# Side chains at the interface of a minibinder and a GAF domain-containing protein

The target is a GAF domain-containing protein from Comamonadaceae.

Target sequence: MTEVLSLEVCERLCDALPRAATVDAALGHIESARRALLGPGLLTVNLNATAPDDPPDEVQLQRLWSSDPQAYPVAGRKRKRLTRWTQQLLLRAEVFVGEGETALAEVFDDHALIAALGLRAVVNVPLLEDGRCAATFNVLGTRARWTQQEIALVRLLALLATPWVLRARRDAWASQPGPPGSRPPFTVA

Starting binder: MKKGEKLTKKKLEDLVKLLEKAVKKTEKYLRENKNSADKGYYNLIEQIKEFLKKFIEKYREVIAE

Predicted structure:
Amino acid sequence: MTEVLSLEVCERLCDALPRAATVDAALGHIESARRALLGPGLLTVNLNATAPDDPPDEVQLQRLWSSDPQAYPVAGRKRKRLTRWTQQLLLRAEVFVGEGETALAEVFDDHALIAALGLRAVVNVPLLEDGRCAATFNVLGTRARWTQQEIALVRLLALLATPWVLRARRDAWASQPGPPGSRPPFTVA
Amino acid sequence: MKKGEKLTKKKLEDLVKLLEKAVKKTEKYLRENKNSADKGYYNLIEQIKEFLKKFIEKYREVIAE
């Protein structure tokens, strides 16, 4: 029986991540590990761009990184309604697991694109800064179910990605014109 | 194209603390679940613990440079 967390993948991560020169290189190594461990799929990273003075009935997300930039490009901010999904993931900082096209259609406005890409399930992992969800690490797969083992592997990769994602968040917002802490513009539909 | 820079020594030290907390969580799970019916999941958590320990060693090497 093959080990679920292969030693080869572990060795590549241990050699590459501590010495990565850029966030993109680090997230690329994490994506390569994701594909080796879990097979075909999609990795995206979104920032929780919500601020305390935003309307209380919404949250805001910004895609920072994507393993498929053609289908899921890096973008500006997008408004999302408060839903069970946004409350669970962004406000309570709890992992969300969606399994099958019906479950994804109930949650995601882009469910048709997800299905067209052959993707059938998602794990959204909140990345924490000071106990709050600062970003989400999102893995979609081509099978309609996740085992507990697969979910644990996604959470491991999210853990390794955290410092890089938080660094990239600060860099992305520091480069915006305007007062300190300015957020990027909303995505034009 | 991402414009991130290499993690600083302080950031690497903070990461090591985060990984050490994760190791403690895996150790707690393994203590509390020695008799788990889900042997596959238990064995994976052991593998994750050992990986995290090795990963911490590599980060400490980079910090010491």

Every structure here, and every gain, loss or tie, is computed rather than measured.

## The binder's second helix

Step 1. What happens when F51W puts a larger aromatic ring in the middle of the binder's second helix?

Result: The variant scores below the starting design and is set aside. Binder F51 nestles among target L5, C10, L13, C14, L156 and L160, whereas W51 keeps only L5, C10 and L156. New contacts form elsewhere, but binder G40 loses its backbone hydrogen bond to target Q149. Tryptophan probably fits this hydrophobic patch less well and shifts the helix.

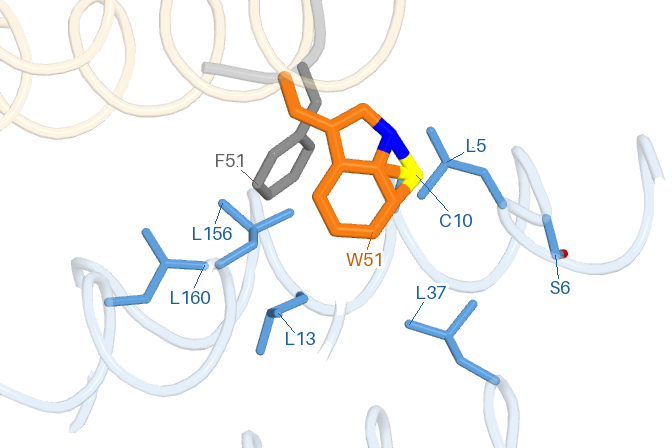
F51W is shown with the old side chain in gray, the new one in orange, and target residues including L5, C10, L13, L156 and L160 in blue. These views use one predicted model apiece and draw its polar contacts as dashes; some don't hold up in repeat predictions, and the text doesn't count them.

Step 2. How does the design respond to L44Q, two turns earlier on the same helix?

Result: The calculation strongly disfavors it, so leucine stays. Binder L44 rests against target V4, Q149 and L153. The glutamine variant cannot be placed reliably on the target, leaving its contacts unknown. A likely cause is the cost of burying a polar amide against valine and leucine.

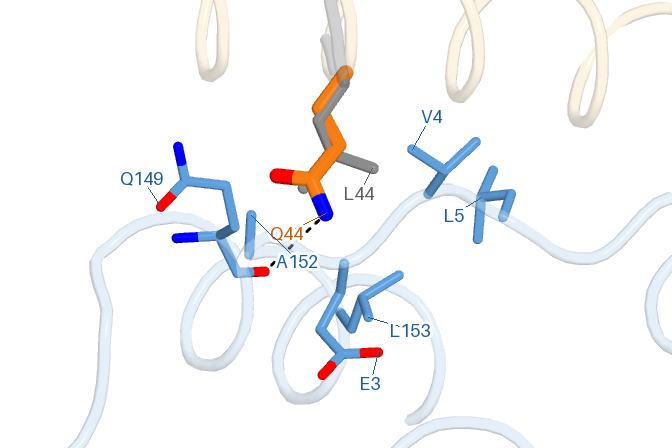
L44Q is shown with target E3, V4, L5, Q149, A152 and L153.

Step 3. What comes of pairing Y41F with Q47A, which takes a hydroxyl and an amide off the second helix?

Result: This is a poorer predicted binder than the start, and the pair is dropped. Binder F41 keeps the tyrosine's contacts with target Q148 and Q149 and adds A152. Binder Q47 hydrogen-bonds to the backbone of target L5, which A47 only grazes. This step alone cannot tell which edit is responsible.

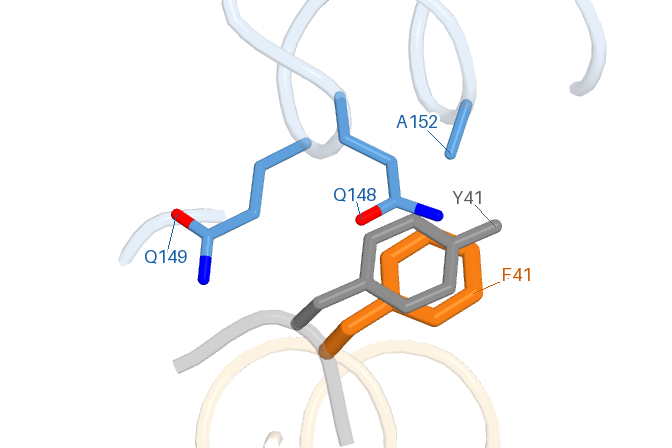
Y41F appears beside target Q148, Q149 and A152.

Step 4. What does Q47A do by itself?

Result: It scores about level with the start, which remains the best design so far. The hydrogen bond to target L5 disappears, as does binder F51's contact with that residue, so both seem dispensable. This points to Y41F, alone or in combination, as the cost in step 3. The tyrosine hydroxyl may suit its glutamine neighbors on the target, although the contacts do not show how.

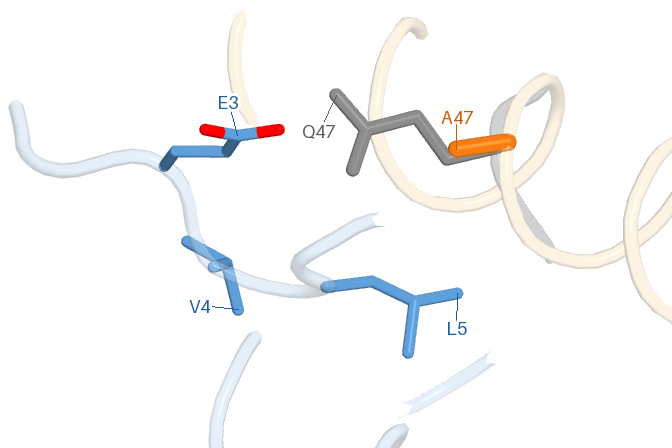
Q47A is drawn next to target E3, V4 and L5.

## The N-terminal loop and the two helical faces

Step 5. How do K6G, in the binder's N-terminal loop, and K11E, in its first helix, fare together?

Result: The pair scores far above the start and becomes the best design so far. Binder K11 holds a positive charge near target R170; E11 instead forms salt bridges with both R167 and R170 and lies against R167. Binder K6 only brushes target A20 and A21, while G6 makes a backbone hydrogen bond to R167. Turning repulsion into attraction plausibly helps, and glycine may let the loop settle, but the credit cannot be divided between the edits.

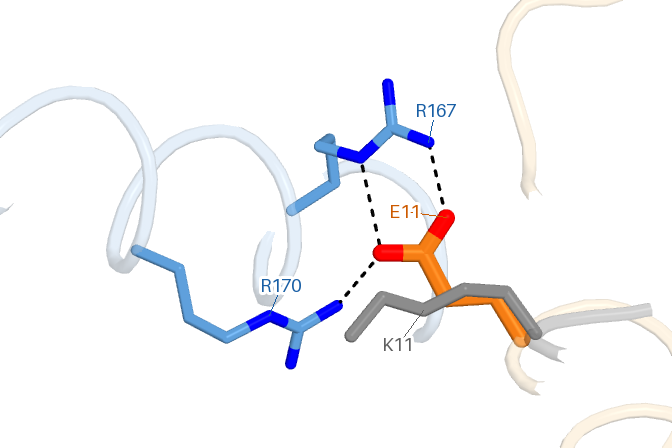
K11E is shown with target R167 and R170.

Step 6. With G6 and E11 in place, what is the effect of another acidic residue, T8D, in the loop?

Result: The calculation is indifferent, and the edit is not kept. Threonine and aspartate both make only glancing contact with target R167. No salt bridge forms, which suggests that an opposite charge must be well positioned to count.

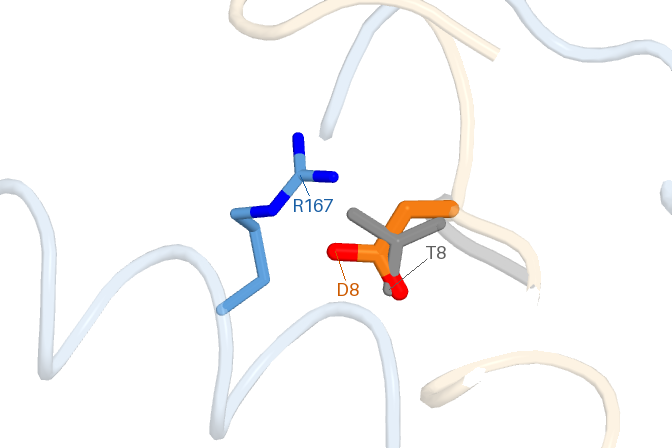
T8D appears with target R167.

Step 7. How does I48Y, an aromatic ring in place of a branched side chain on the second helix, compare?

Result: It is far inferior by the score, and isoleucine is retained. Binder I48 sits against target L156, and Y48 reaches A152 as well. Despite some new contacts farther along the helix, binder G40 and Y41 lose their hold on target Q149, and binder L44 leaves target V4. The bulky ring seems to lever that end of the helix out of place.

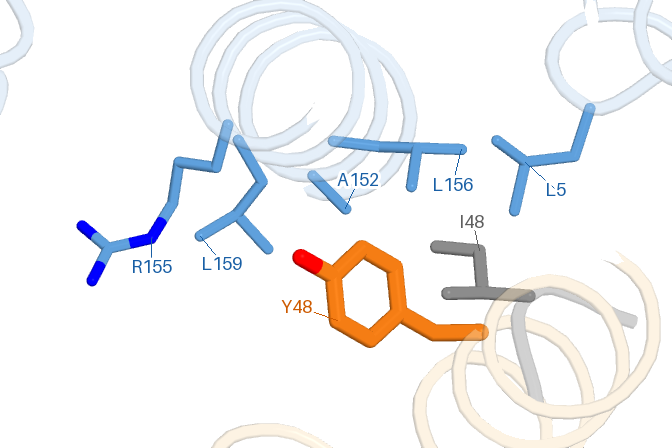
I48Y is shown among target L5, A152, R155, L156 and L159.

Step 8. What follows from K3R, which exchanges one positive side chain for another near the binder's N-terminus?

Result: The variant roughly ties with the best design so far and is not adopted. Neither side chain has a lasting contact with the target, which fits the neutral outcome. Binder F55 gains a contact with target P18, with no evident benefit.

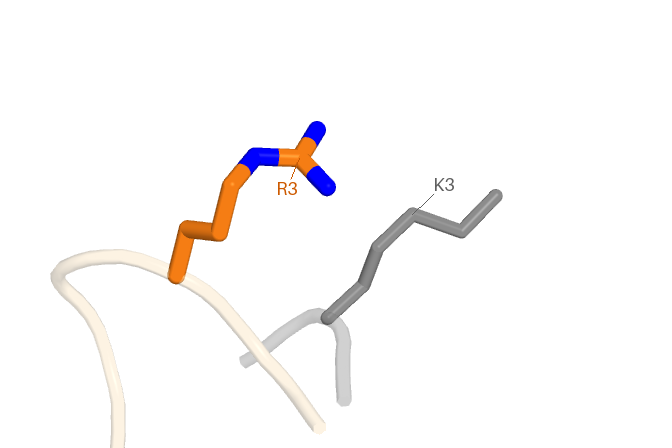
K3R is shown with the old binder laid onto the new pose and no target residue near enough to draw.

Step 9. What happens when L19V shortens a hydrophobic side chain on the first helix?

Result: The score hardly moves, and L19 stays. Binder L19 touches target L159, whereas valine has no stable partner. Binder A22 and L52 now meet target L159 instead, so nearby residues may make up for the loss.

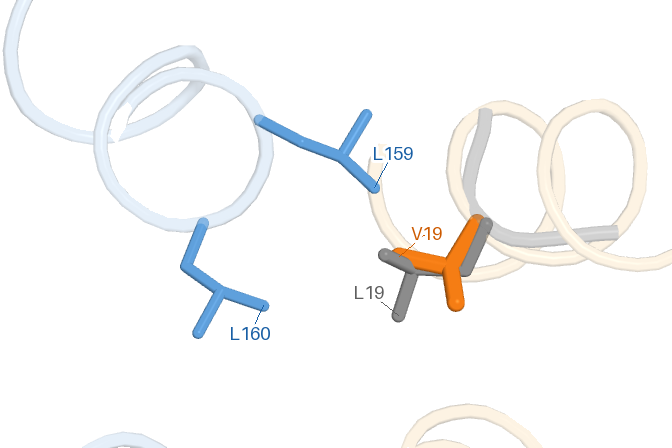
L19V is drawn with target L159 and L160.

Step 10. How does reversing a loop charge with E5K affect the design?

Result: It is neither favored nor disfavored, and is not carried forward. Although binder E5 forms a salt bridge with target R167 in the starting design, in the best design so far it merely skims target P18, A20, A21 and W164. K5 makes a backbone hydrogen bond to R167, and binder G6 pairs with the backbone of target A21. This stretch appears to rely mainly on its backbone.

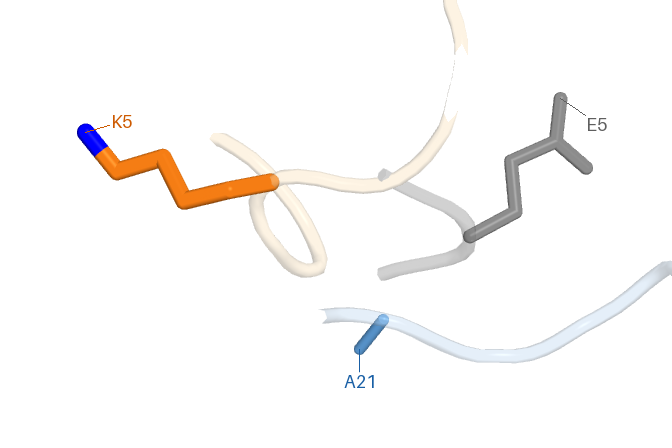
E5K is shown near target A21, with the old binder laid onto the new pose.

Step 11. What is the outcome of combining E11W on the first helix with Y41E on the second?

Result: The variant is a much poorer predicted binder, and neither edit is kept. Binder W11 lies against target P163 and R167 but cannot make E11's salt bridges to R167 and R170. Binder E41 gives up the tyrosine's packing against target Q148 and Q149, and binder G6 loses its hydrogen bond to R167. Either edit, or both, could account for the drop.

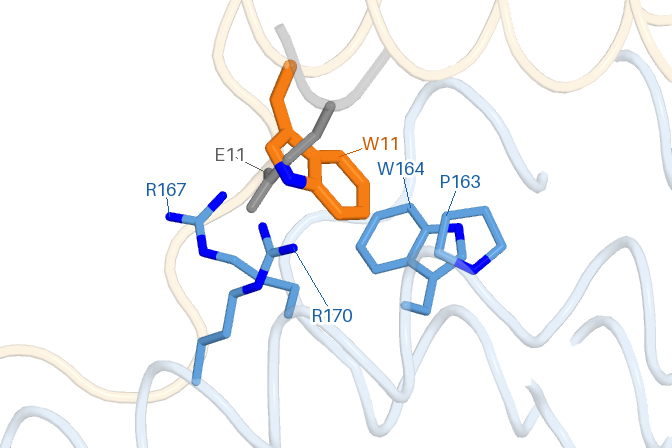
E11W appears with target P163, W164, R167 and R170.

Step 12. What does A22D do by placing a charge farther along the first helix?

Result: It scores on a par with the best design so far, which keeps alanine. Binder A22 scarcely reaches target L159, while D22 rests against it; binder G40 also loses its hydrogen bond to target Q149. The position probably lies at the rim, where a carboxylate can stay exposed to water.

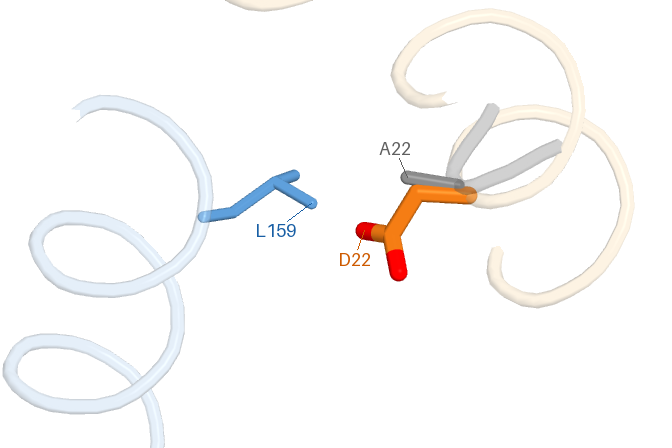
A22D is shown beside target L159.

## Contacts around target P18, C14 and L159

Step 13. How does Y59L, near the C-terminal end of the second helix, fare?

Result: The calculation favors it, making this the best design so far. Both tyrosine and leucine contact target P18, so the visible differences lie elsewhere. Binder F55 gains target P18, binder L19 gains target L160, and binder G6 forms a backbone hydrogen bond with target A21. The smaller side chain may let the binder seat more closely, though some of these contacts also appear in neutral steps and do not fully explain the gain.

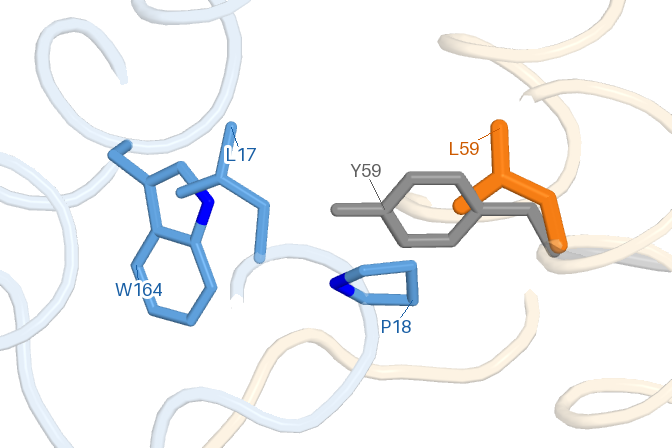
Y59L is drawn with target L17, P18 and W164.

Step 14. With L59 carried forward, what happens when K54A trims a side chain on the second helix?

Result: The score is essentially unchanged, and lysine stays. Binder K54 leans on target C14, which alanine hardly reaches. That contact seems to add little, perhaps because binder F51 and F55 also cover C14.

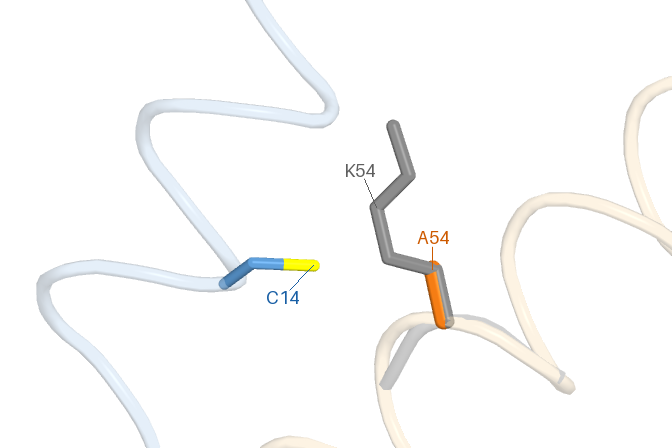
K54A appears next to target C14.

Step 15. What is the effect of L18T, a smaller and more polar residue on the first helix?

Result: The variant is a comparable predicted binder and is not adopted. Binder L18 contacts target L159 and T162, while threonine retains only a light touch on L159. Binder K54 also loses target C14. As with L19V, shortening a single leucine on this face appears to be tolerated.

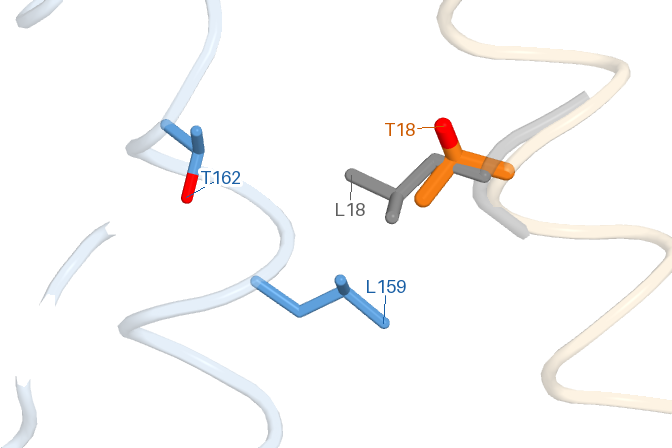
L18T is shown with target L159 and T162.

## The whole interface

The best design overall carries K6G, K11E and Y59L. It scores far above the start, and its interface is modelled with confidence.

Final binder: MKKGEGLTKKELEDLVKLLEKAVKKTEKYLRENKNSADKGYYNLIEQIKEFLKKFIEKLREVIAE

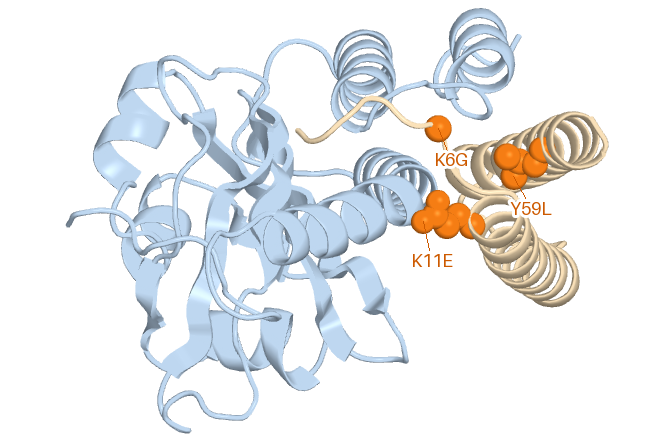
The whole final complex is shown with the target in pale blue, the binder in pale orange, and the side chains that differ from the start as orange spheres.

The predictions favor a closely fitted hydrophobic face on the binder's second helix. Leucine suits position 44, against target V4 and L153; isoleucine suits 48, against target L156; and phenylalanine suits 51, among target C10, L13, C14, L156 and L160. Binder F55 extends this face, though no edit tests it. Leucine is preferred to tyrosine at 59, beside target P18. Tyrosine looks safest at 41, against target Q148 and Q149, on the evidence of paired edits.

Near target R167 and R170, the calculation favors glutamate at binder position 11 together with glycine at 6, combining salt bridges with backbone hydrogen bonds. Binder positions 3, 5, 8, 18, 19, 22, 47 and 54 each tolerate the single edit tried there.

The predictions argue against a polar side chain at binder position 44 and bulkier aromatics at 48 or 51. Less directly, they also argue against replacing binder Y41, and against a residue at 11 that repels the target's arginines or gives up the salt bridges to them.